Shaping a nanobody against the repressor ArsD

A lysine, with its long hydrocarbon stem and positively charged tip, sits amid a largely helical patch on ArsD, the arsenical resistance operon trans-acting repressor of Marinococcus luteus. That patch is the site for the nanobody (VHH) followed here. All structures and outcomes are computed, and no affinity has been measured.

Target sequence: MTKVRIYDPAMCCDTGVCGPGTDPELVRIAAAVERLQQQGYDIERYNLSNQPEQFAAAKDVTERITTDGIEALPIVLKDGAIVLTAGYPDVEQLADWFDAKAEELQPERNVPTVELSFNTRYSK

Starting nanobody: QVQLVQSGGGLVQAGGSLRLSCAASVRDFSNLLLGWYRQAPGKQRELVADIYKGSPPNYADSGKGRFTISRDNAKNTVYLQMNRLKPEDTAVYYCHAIDFSRDFDTAWGQGTQVTVSS

Modelled complex:
């Protein structure tokens, strides 16, 4: 099973989507990761401010930061190997890595809430 | 900026022990990822061990079971205890630090030679 780990720079919260004016790339990656996780794919994000122990355990990440500095973040590992630095995978790359449908990984644009309102009662 | 000063090292016969020390000059020693690397002639520098706060130390296979990394926060010092030394352990040993609280500031110690004779 493909395993992806994203090592984020220090951010105001776990996704970097912290309010109005958030960078659209951060919104896109947050939505893609969430949808992949909901579908059972093995993808995780680690925030330097909140999960420093995860960075300390990732030797390829700490060595890259030692060489290239904090500008190397975000760093993306796929199956234990660095595949991206200083950027996030796009939706097509994620879909290819997981053999998933790219159209299902994009952020929702305008989702009618009528059906969601009926369904929220069955959630815990 | 973190500055690291090493001590210890030297010549020892196979089977012997050495303890390496590395003192850090930094405001918040507890937020350092501290490690020991080594480089033998003609080889790439390799991680030997590292330690971060209360997390379990990490050891490379080459020294696992023989080497122990430890830290003394009161003295701002990290140690590498090397037991049952082998000629293959001959290398220059470097202390290394990453300061997670200051933009990933990194530092290397000056290096110390460890020579293990057969």
């Amino acid at each position: 099973m493909t395993k992806v780990r994203i090592y984020d720079p220090a951010m105001c919260c776990d996704t970097g989507v912290c309010g109005p004016g958030t960078d659209p790339e951060l919104v896109r990656i947050a939505a893609a990761v969430e949808r992949l996780q909901q579908q059972g794919y093995d993808i995780e994000r680690y925030n330097l401010s909140n999960q420093p122990e995860q960075f300390a355990a990732a030797k390829d990440v700490t060595e890259r930061i030692t060489t290239d500095g904090i500008e190397a973040l975000p760093i993306v590992l796929k199956d234990g190997a660095i595949v991206l630095t200083a950027g996030y995978p796009d939706v097509e790359q994620l879909a290819d890595w997981f053999d998933a449908k790219a159209e299902e990984l994009q952020p929702e644009r305008n989702v009618p809430t009528v059906e969601l309102s009926f369904n929220t009662r069955y959630s815990k | 900026q973190v500055q690291l000063v090493q001590s210890g090292g030297g010549l020892v016969q196979a089977g012997g022990s050495l303890r390496l020390s590395c003192a850090a000059s930094v405001r918040d020693f507890s937020n350092l990822l501290l490690g020991w690397y080594r480089q033998a002639p003609g080889k790439q520098r390799e991680l030997v061990a590292d330690i971060y706060k209360g997390s379990p130390p990490n050891y490379a296979d080459s020294g696992k079971g023989r080497f122990t990394i430890s830290r003394d926060n009161a003295k701002n010092t990290v140690y590498l205890q090397m037991n049952r030394l082998k000629p293959e352990d001959t290398a220059v040993y470097y202390c290394h630090a990453i300061d997670f609280s200051r933009d990933f500031d990194t530092a290397w110690g000056q290096g110390t030679q460890v020579t293990v004779s057969s």

Numbering runs sequentially along each chain and follows no antibody scheme. The lysine is target K59, and in the starting model it forms a salt bridge with nanobody D50 and lies against framework residue L47. The nanobody's three binding loops, CDR1, CDR2 and CDR3, cover the surrounding surface. Every mutation is in the nanobody, and each design is compared with its parent, the best design up to that point.

1. I98M and D103G both change CDR3. In the parent, I98 only grazes target T62 and T66, while D103 rests against target I70. Predicted engagement of the target intensifies, and this design becomes the parent. M98 settles against target T62 and I65, whereas G103 gives up I70 and just brushes L48. Methionine's longer, unbranched chain may reach surface that isoleucine cannot, and glycine removes a charge from beside a hydrophobic residue. Either could account for the gain.

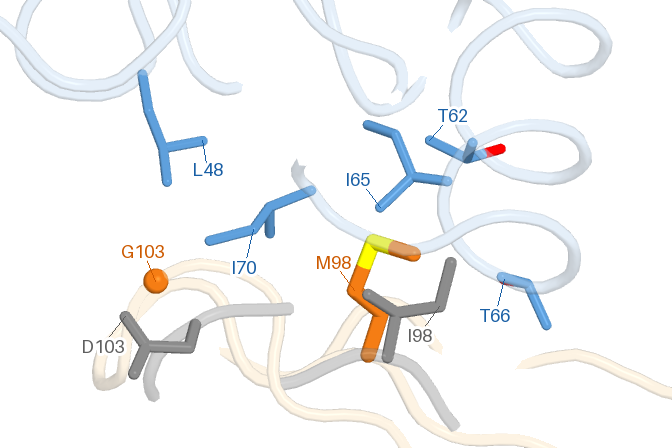
I98M and D103G are shown with target L48, T62, I65, T66 and I70, with old side chains in gray, new ones in orange and target residues in blue. Here and below, any dashes link polar atoms that lie close in one sampled model; only those that persist from model to model count as bonds in the text.

2. Y52V in CDR2 is paired with T106A in CDR3. Nanobody Y52 lies across target P52, E53 and A56, and T106 makes only glancing contact with target T66. The predicted consequence is greatly weakened binding, so the parent stays. The model cannot place this variant reliably on the target. Losing the broad tyrosine ring is the likelier cause, since valine is much shorter and T106 touches so little, but the pair cannot be separated here.

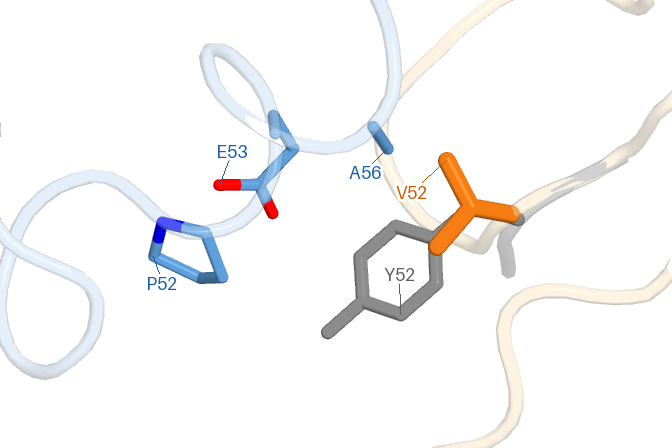
Y52V is overlaid on the parent's pose, beside target P52, E53 and A56.

3. L33F puts an aromatic ring in CDR1, where the leucine nestles against target A56 and T62. With L33F, modelled binding weakens sharply, and the mutation is dropped. No dependable pose emerges, so there are no new contacts to read. Phenylalanine is hydrophobic like leucine, which suggests that the trouble is the fit of a larger, flatter side chain against the helix.

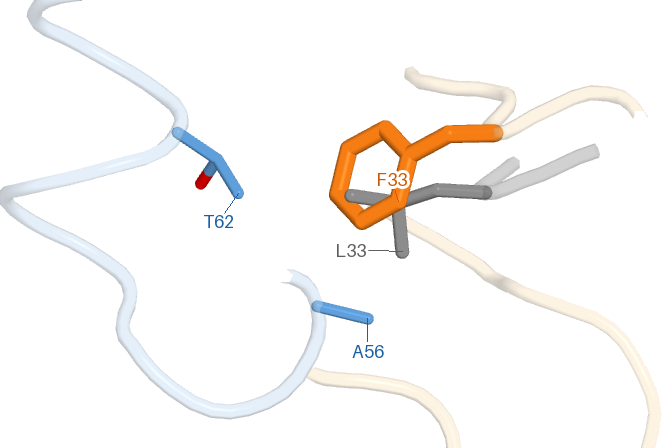
L33F is shown with target A56 and T62.

4. Y52D replaces the CDR2 tyrosine that covers target P52, E53 and A56 with a short acid. For predicted binding, Y52D is highly detrimental, and the parent is kept. The variant's position on the target is uncertain. Aspartate offers little surface to the proline and alanine, and it would probably bring a negative charge close to target E53. Because this mutation comes alone, it shows that a change at nanobody position 52 is enough to upset the modelled complex.

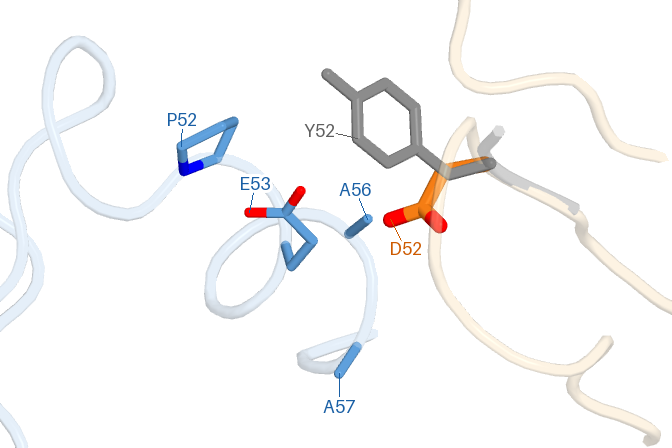
Y52D is overlaid on the parent's pose, near target P52, E53, A56 and A57.

5. L33I swaps the leucine facing target A56 and T62 for its isomer. With L33I in place, the target is predicted to be engaged far worse than by the parent, which stands. Again the model finds no convincing arrangement. Size and hydrophobicity are essentially unchanged, so shape is the likely explanation. Isoleucine branches one carbon nearer the backbone, which could disturb either the contact or the nanobody's own local structure.

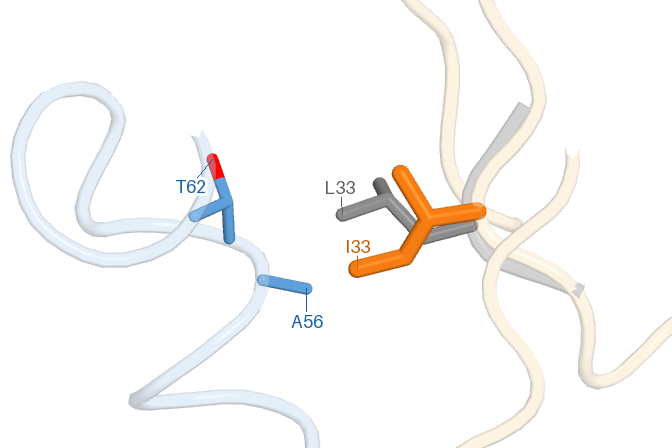
L33I is shown with target A56 and T62.

6. Y59T in CDR2 comes with F100M in CDR3. Nanobody Y59 has no consistent contact with the target, while F100 spreads over target L48, P52, F55 and A56. The pair leaves predicted affinity about where it was, and the parent is retained. T59 also stays clear of the target, and M100 keeps only the contact with A56. The contacts do not explain why this loss costs so little. Position 100 may tolerate another large hydrophobic residue, or the two mutations may offset each other.

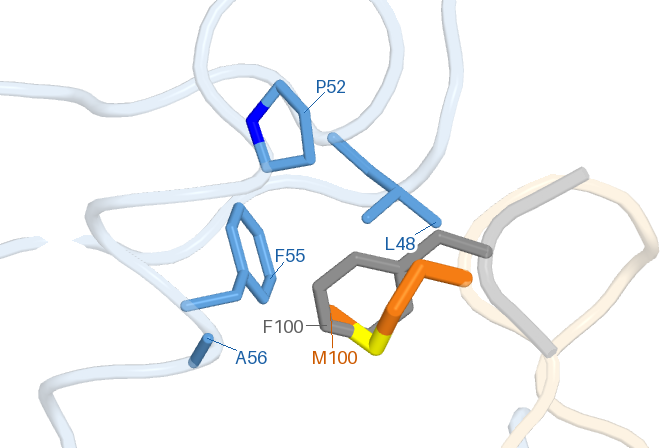
F100M is shown with target L48, P52, F55 and A56.

7. F104G removes a CDR3 side chain that sits among the hydrophobic target residues L48, F55, I65, I70 and L73. Predicted engagement by the F104G variant intensifies greatly, and it becomes the parent, carrying I98M and D103G with it. G104 merely skims target L48, I65 and I70, so direct contact cannot explain the gain. The ring may have been crowding the site, or a second glycine next to G103 may let the loop take a more comfortable path. A side chain that touches a lot of hydrophobic surface is not necessarily helping.

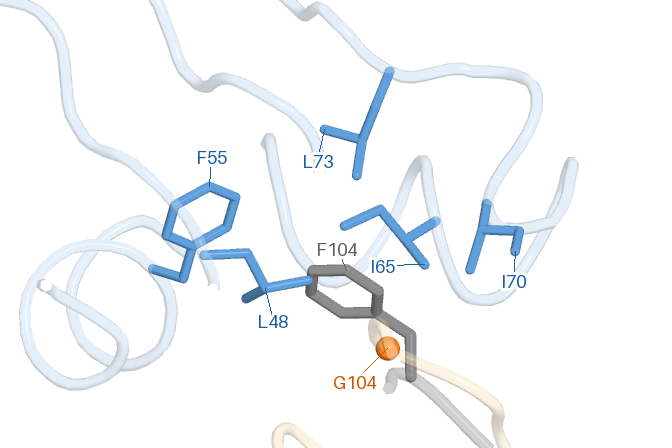
F104G is shown with target L48, F55, I65, I70 and L73.

8. L33Q introduces a polar amide in place of the CDR1 leucine that meets target A56 and T62. The computed consequence is weakened binding, and the mutation is not kept. Q33 still lies against A56 but loses T62. Its flexible stem probably imitates part of the leucine, while its polar tip is a poor partner for the methyl groups on this stretch of helix.

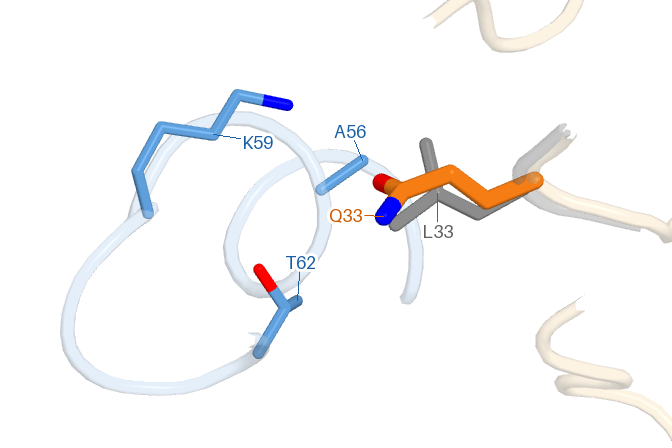
L33Q is shown with target A56, K59 and T62.

9. Y52H and G104S alter CDR2 and CDR3 together. Nanobody Y52 covers target P52, E53 and A56, and G104 lightly touches target L48, I65 and I70. With these mutations, predicted binding weakens severely, and the parent remains. The modelled pose is too uncertain to interpret. Histidine's smaller, more polar ring may be an inadequate substitute for tyrosine, and serine may restrict a backbone that needs glycine's freedom. The loss cannot be assigned to either one.

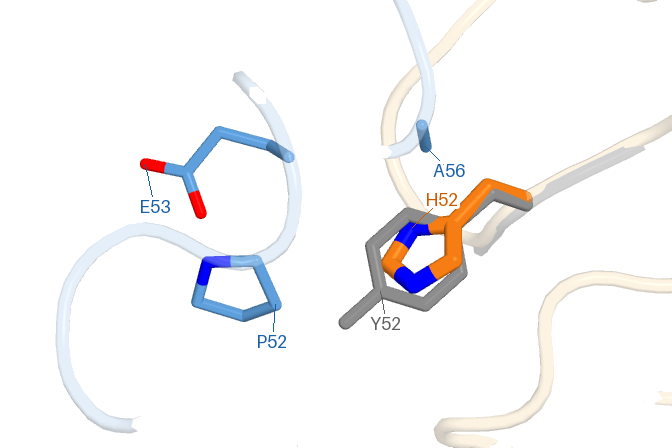
Y52H is overlaid on the parent's pose, beside target P52, E53 and A56.

10. L33N exchanges the leucine against target A56 and T62 for a polar residue with a similar branching pattern. For modelled binding, L33N is strongly detrimental, and it is discarded. N33 loses T62 and hardly reaches A56. Asparagine is shorter than glutamine and has less hydrocarbon to offer, which may be why it fares worse. Together with the isoleucine result, this suggests that the position needs both leucine's shape and its nonpolar character.

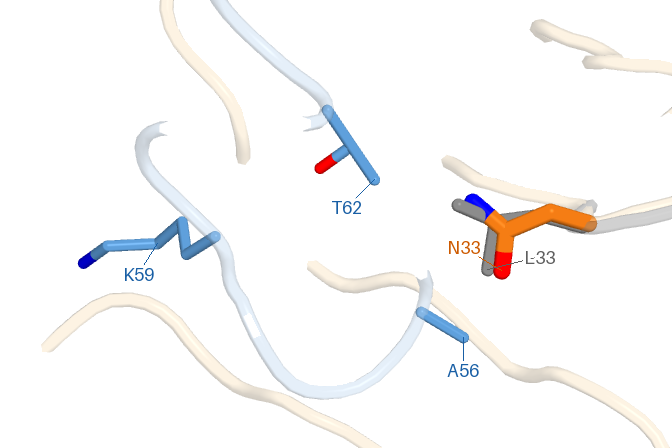
L33N is shown with target A56, K59 and T62.

11. G103Y and G104T give side chains to both adjacent glycines in CDR3. In the parent, G103 brushes target A10, L48 and I70, and G104 brushes L48, I65 and I70. With both mutations in place, the target is expected to be engaged far worse than by the parent, so the glycines stay. Y103 leans on target A10, and T104 presses against L48 and I65. Firmer contact again goes with a poorer prediction, consistent with a loop that needs to be slim or flexible here, though neither mutation is tested alone.

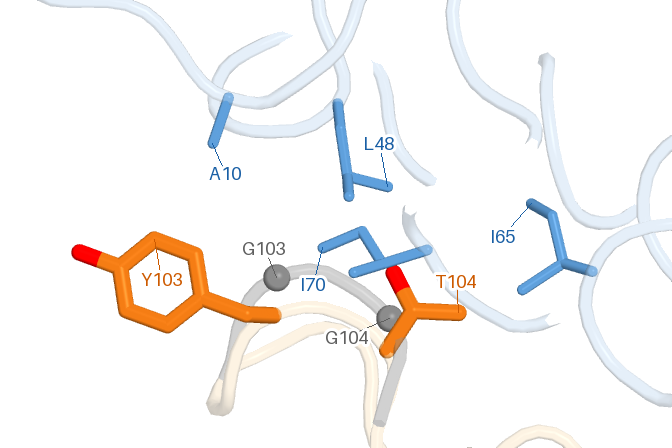
G103Y and G104T are shown with target A10, L48, I65 and I70.

12. N58W in CDR2 is combined with H96Q in CDR3. Nanobody N58 lies against target K59, and H96 against target T66. These mutations leave computed affinity essentially as it is, and neither is carried forward. W58 keeps the contact with K59, Q96 makes a hydrogen bond to T66, and nanobody D50 gains close contact with K59. An aromatic ring is a reasonable neighbour for lysine, as an amide is for threonine, but together they seem only to match what they replace.

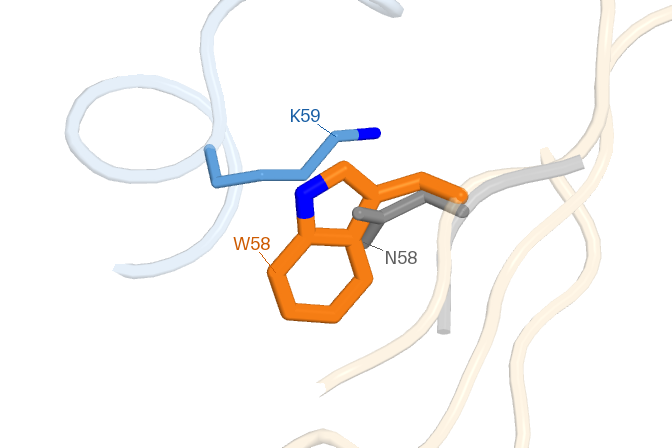
N58W is shown with target K59.

13. Y52L puts an aliphatic side chain where the CDR2 tyrosine meets target P52, E53 and A56. Predicted engagement by the Y52L variant wanes steeply, and the tyrosine is kept. L52 touches the same target residues, but nanobody F100 loses its contact with target A56. Touching the same partners is evidently not enough. Tyrosine's long, flat ring may fit over the proline better and help to hold the neighbouring CDR3 in position.

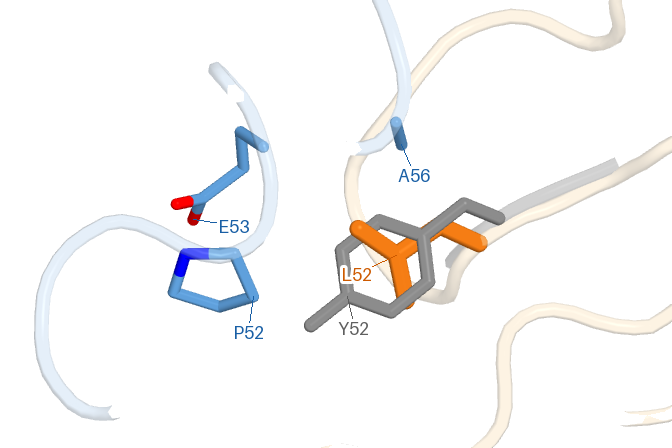
Y52L is shown with target P52, E53 and A56.

14. L33W places the largest side chain at the CDR1 position facing target A56 and T62. The expected consequence is much weaker binding, and the parent is unchanged. W33 reaches both A56 and T62, and nanobody H96 gains a hydrogen bond to target T66, but nanobody F100 parts from target F55. The bulky ring probably shifts the surrounding interface, at a cost that the new hydrogen bond does not repay.

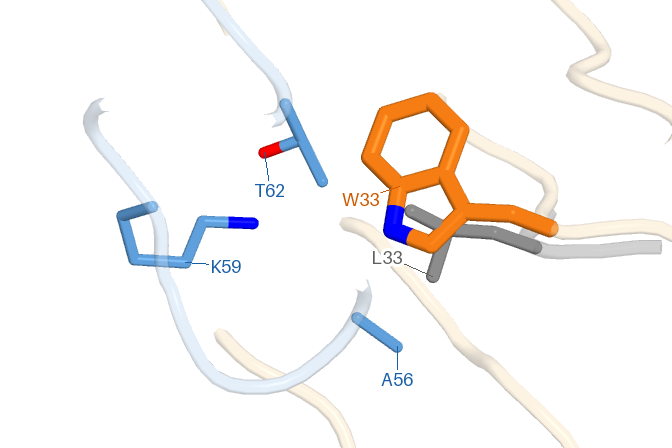
L33W is shown with target A56, K59 and T62.

15. N58Y in CDR2 is paired with D105E in CDR3. Nanobody N58 rests against target K59, and D105 only grazes target I70. With this pair, predicted binding improves, and both mutations are kept. Y58 lies against K59, while E105 remains in faint contact with I70. Nanobody D50 also closes in on K59, and H96 gains a hydrogen bond to target T66. Tyrosine may cradle the lysine's stem and charge, but tryptophan here, alongside H96Q, brings no net gain. The benefit could therefore come from Y58, E105 or both.

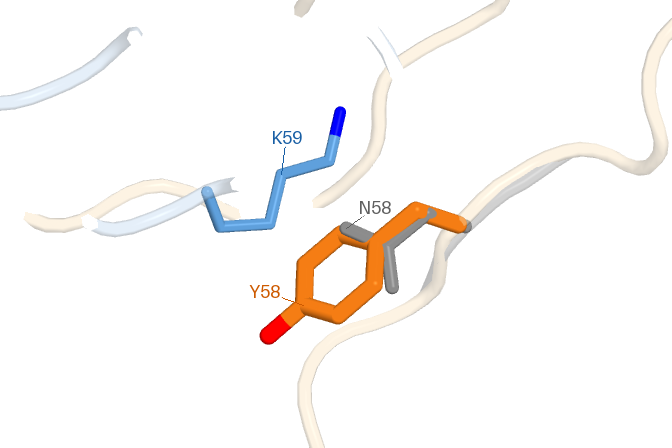
N58Y is shown with target K59.

Design 15 is the best overall. It carries N58Y, I98M, D103G, F104G and D105E, has a confidently modelled interface, and is predicted to bind far better than the starting nanobody.

Final nanobody: QVQLVQSGGGLVQAGGSLRLSCAASVRDFSNLLLGWYRQAPGKQRELVADIYKGSPPYYADSGKGRFTISRDNAKNTVYLQMNRLKPEDTAVYYCHAMDFSRGGETAWGQGTQVTVSS

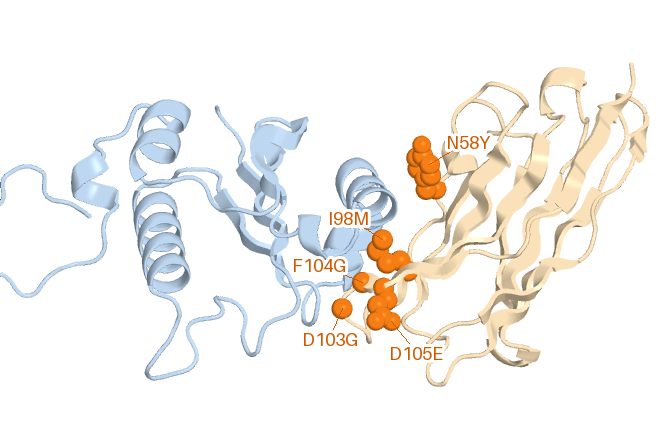
The whole final complex is shown with the target in pale blue, the nanobody in pale orange and the side chains that differ from the start as orange spheres.

The predictions favor a binder that keeps leucine at position 33, against target A56 and T62, and tyrosine at position 52, across target P52, E53 and A56. Every design that replaces either one fares worse, even with a close chemical relative. Around target K59, the favored arrangement is a salt bridge from nanobody D50, flanked by L47 and Y58. Target T66 is met by a hydrogen bond from nanobody H96 and by contact with framework W108.

In CDR3, the predictions favor M98 reaching toward target T62 and I65, and a large hydrophobic residue at position 100, where phenylalanine covers target L48, P52, F55 and A56. They favor glycines at positions 103 and 104, with the clearest evidence at 104. The changes to avoid are bulky, polar or differently branched residues at position 33, smaller or acidic ones at position 52, and filling the space beside target L48, I65 and I70 simply because it is hydrophobic.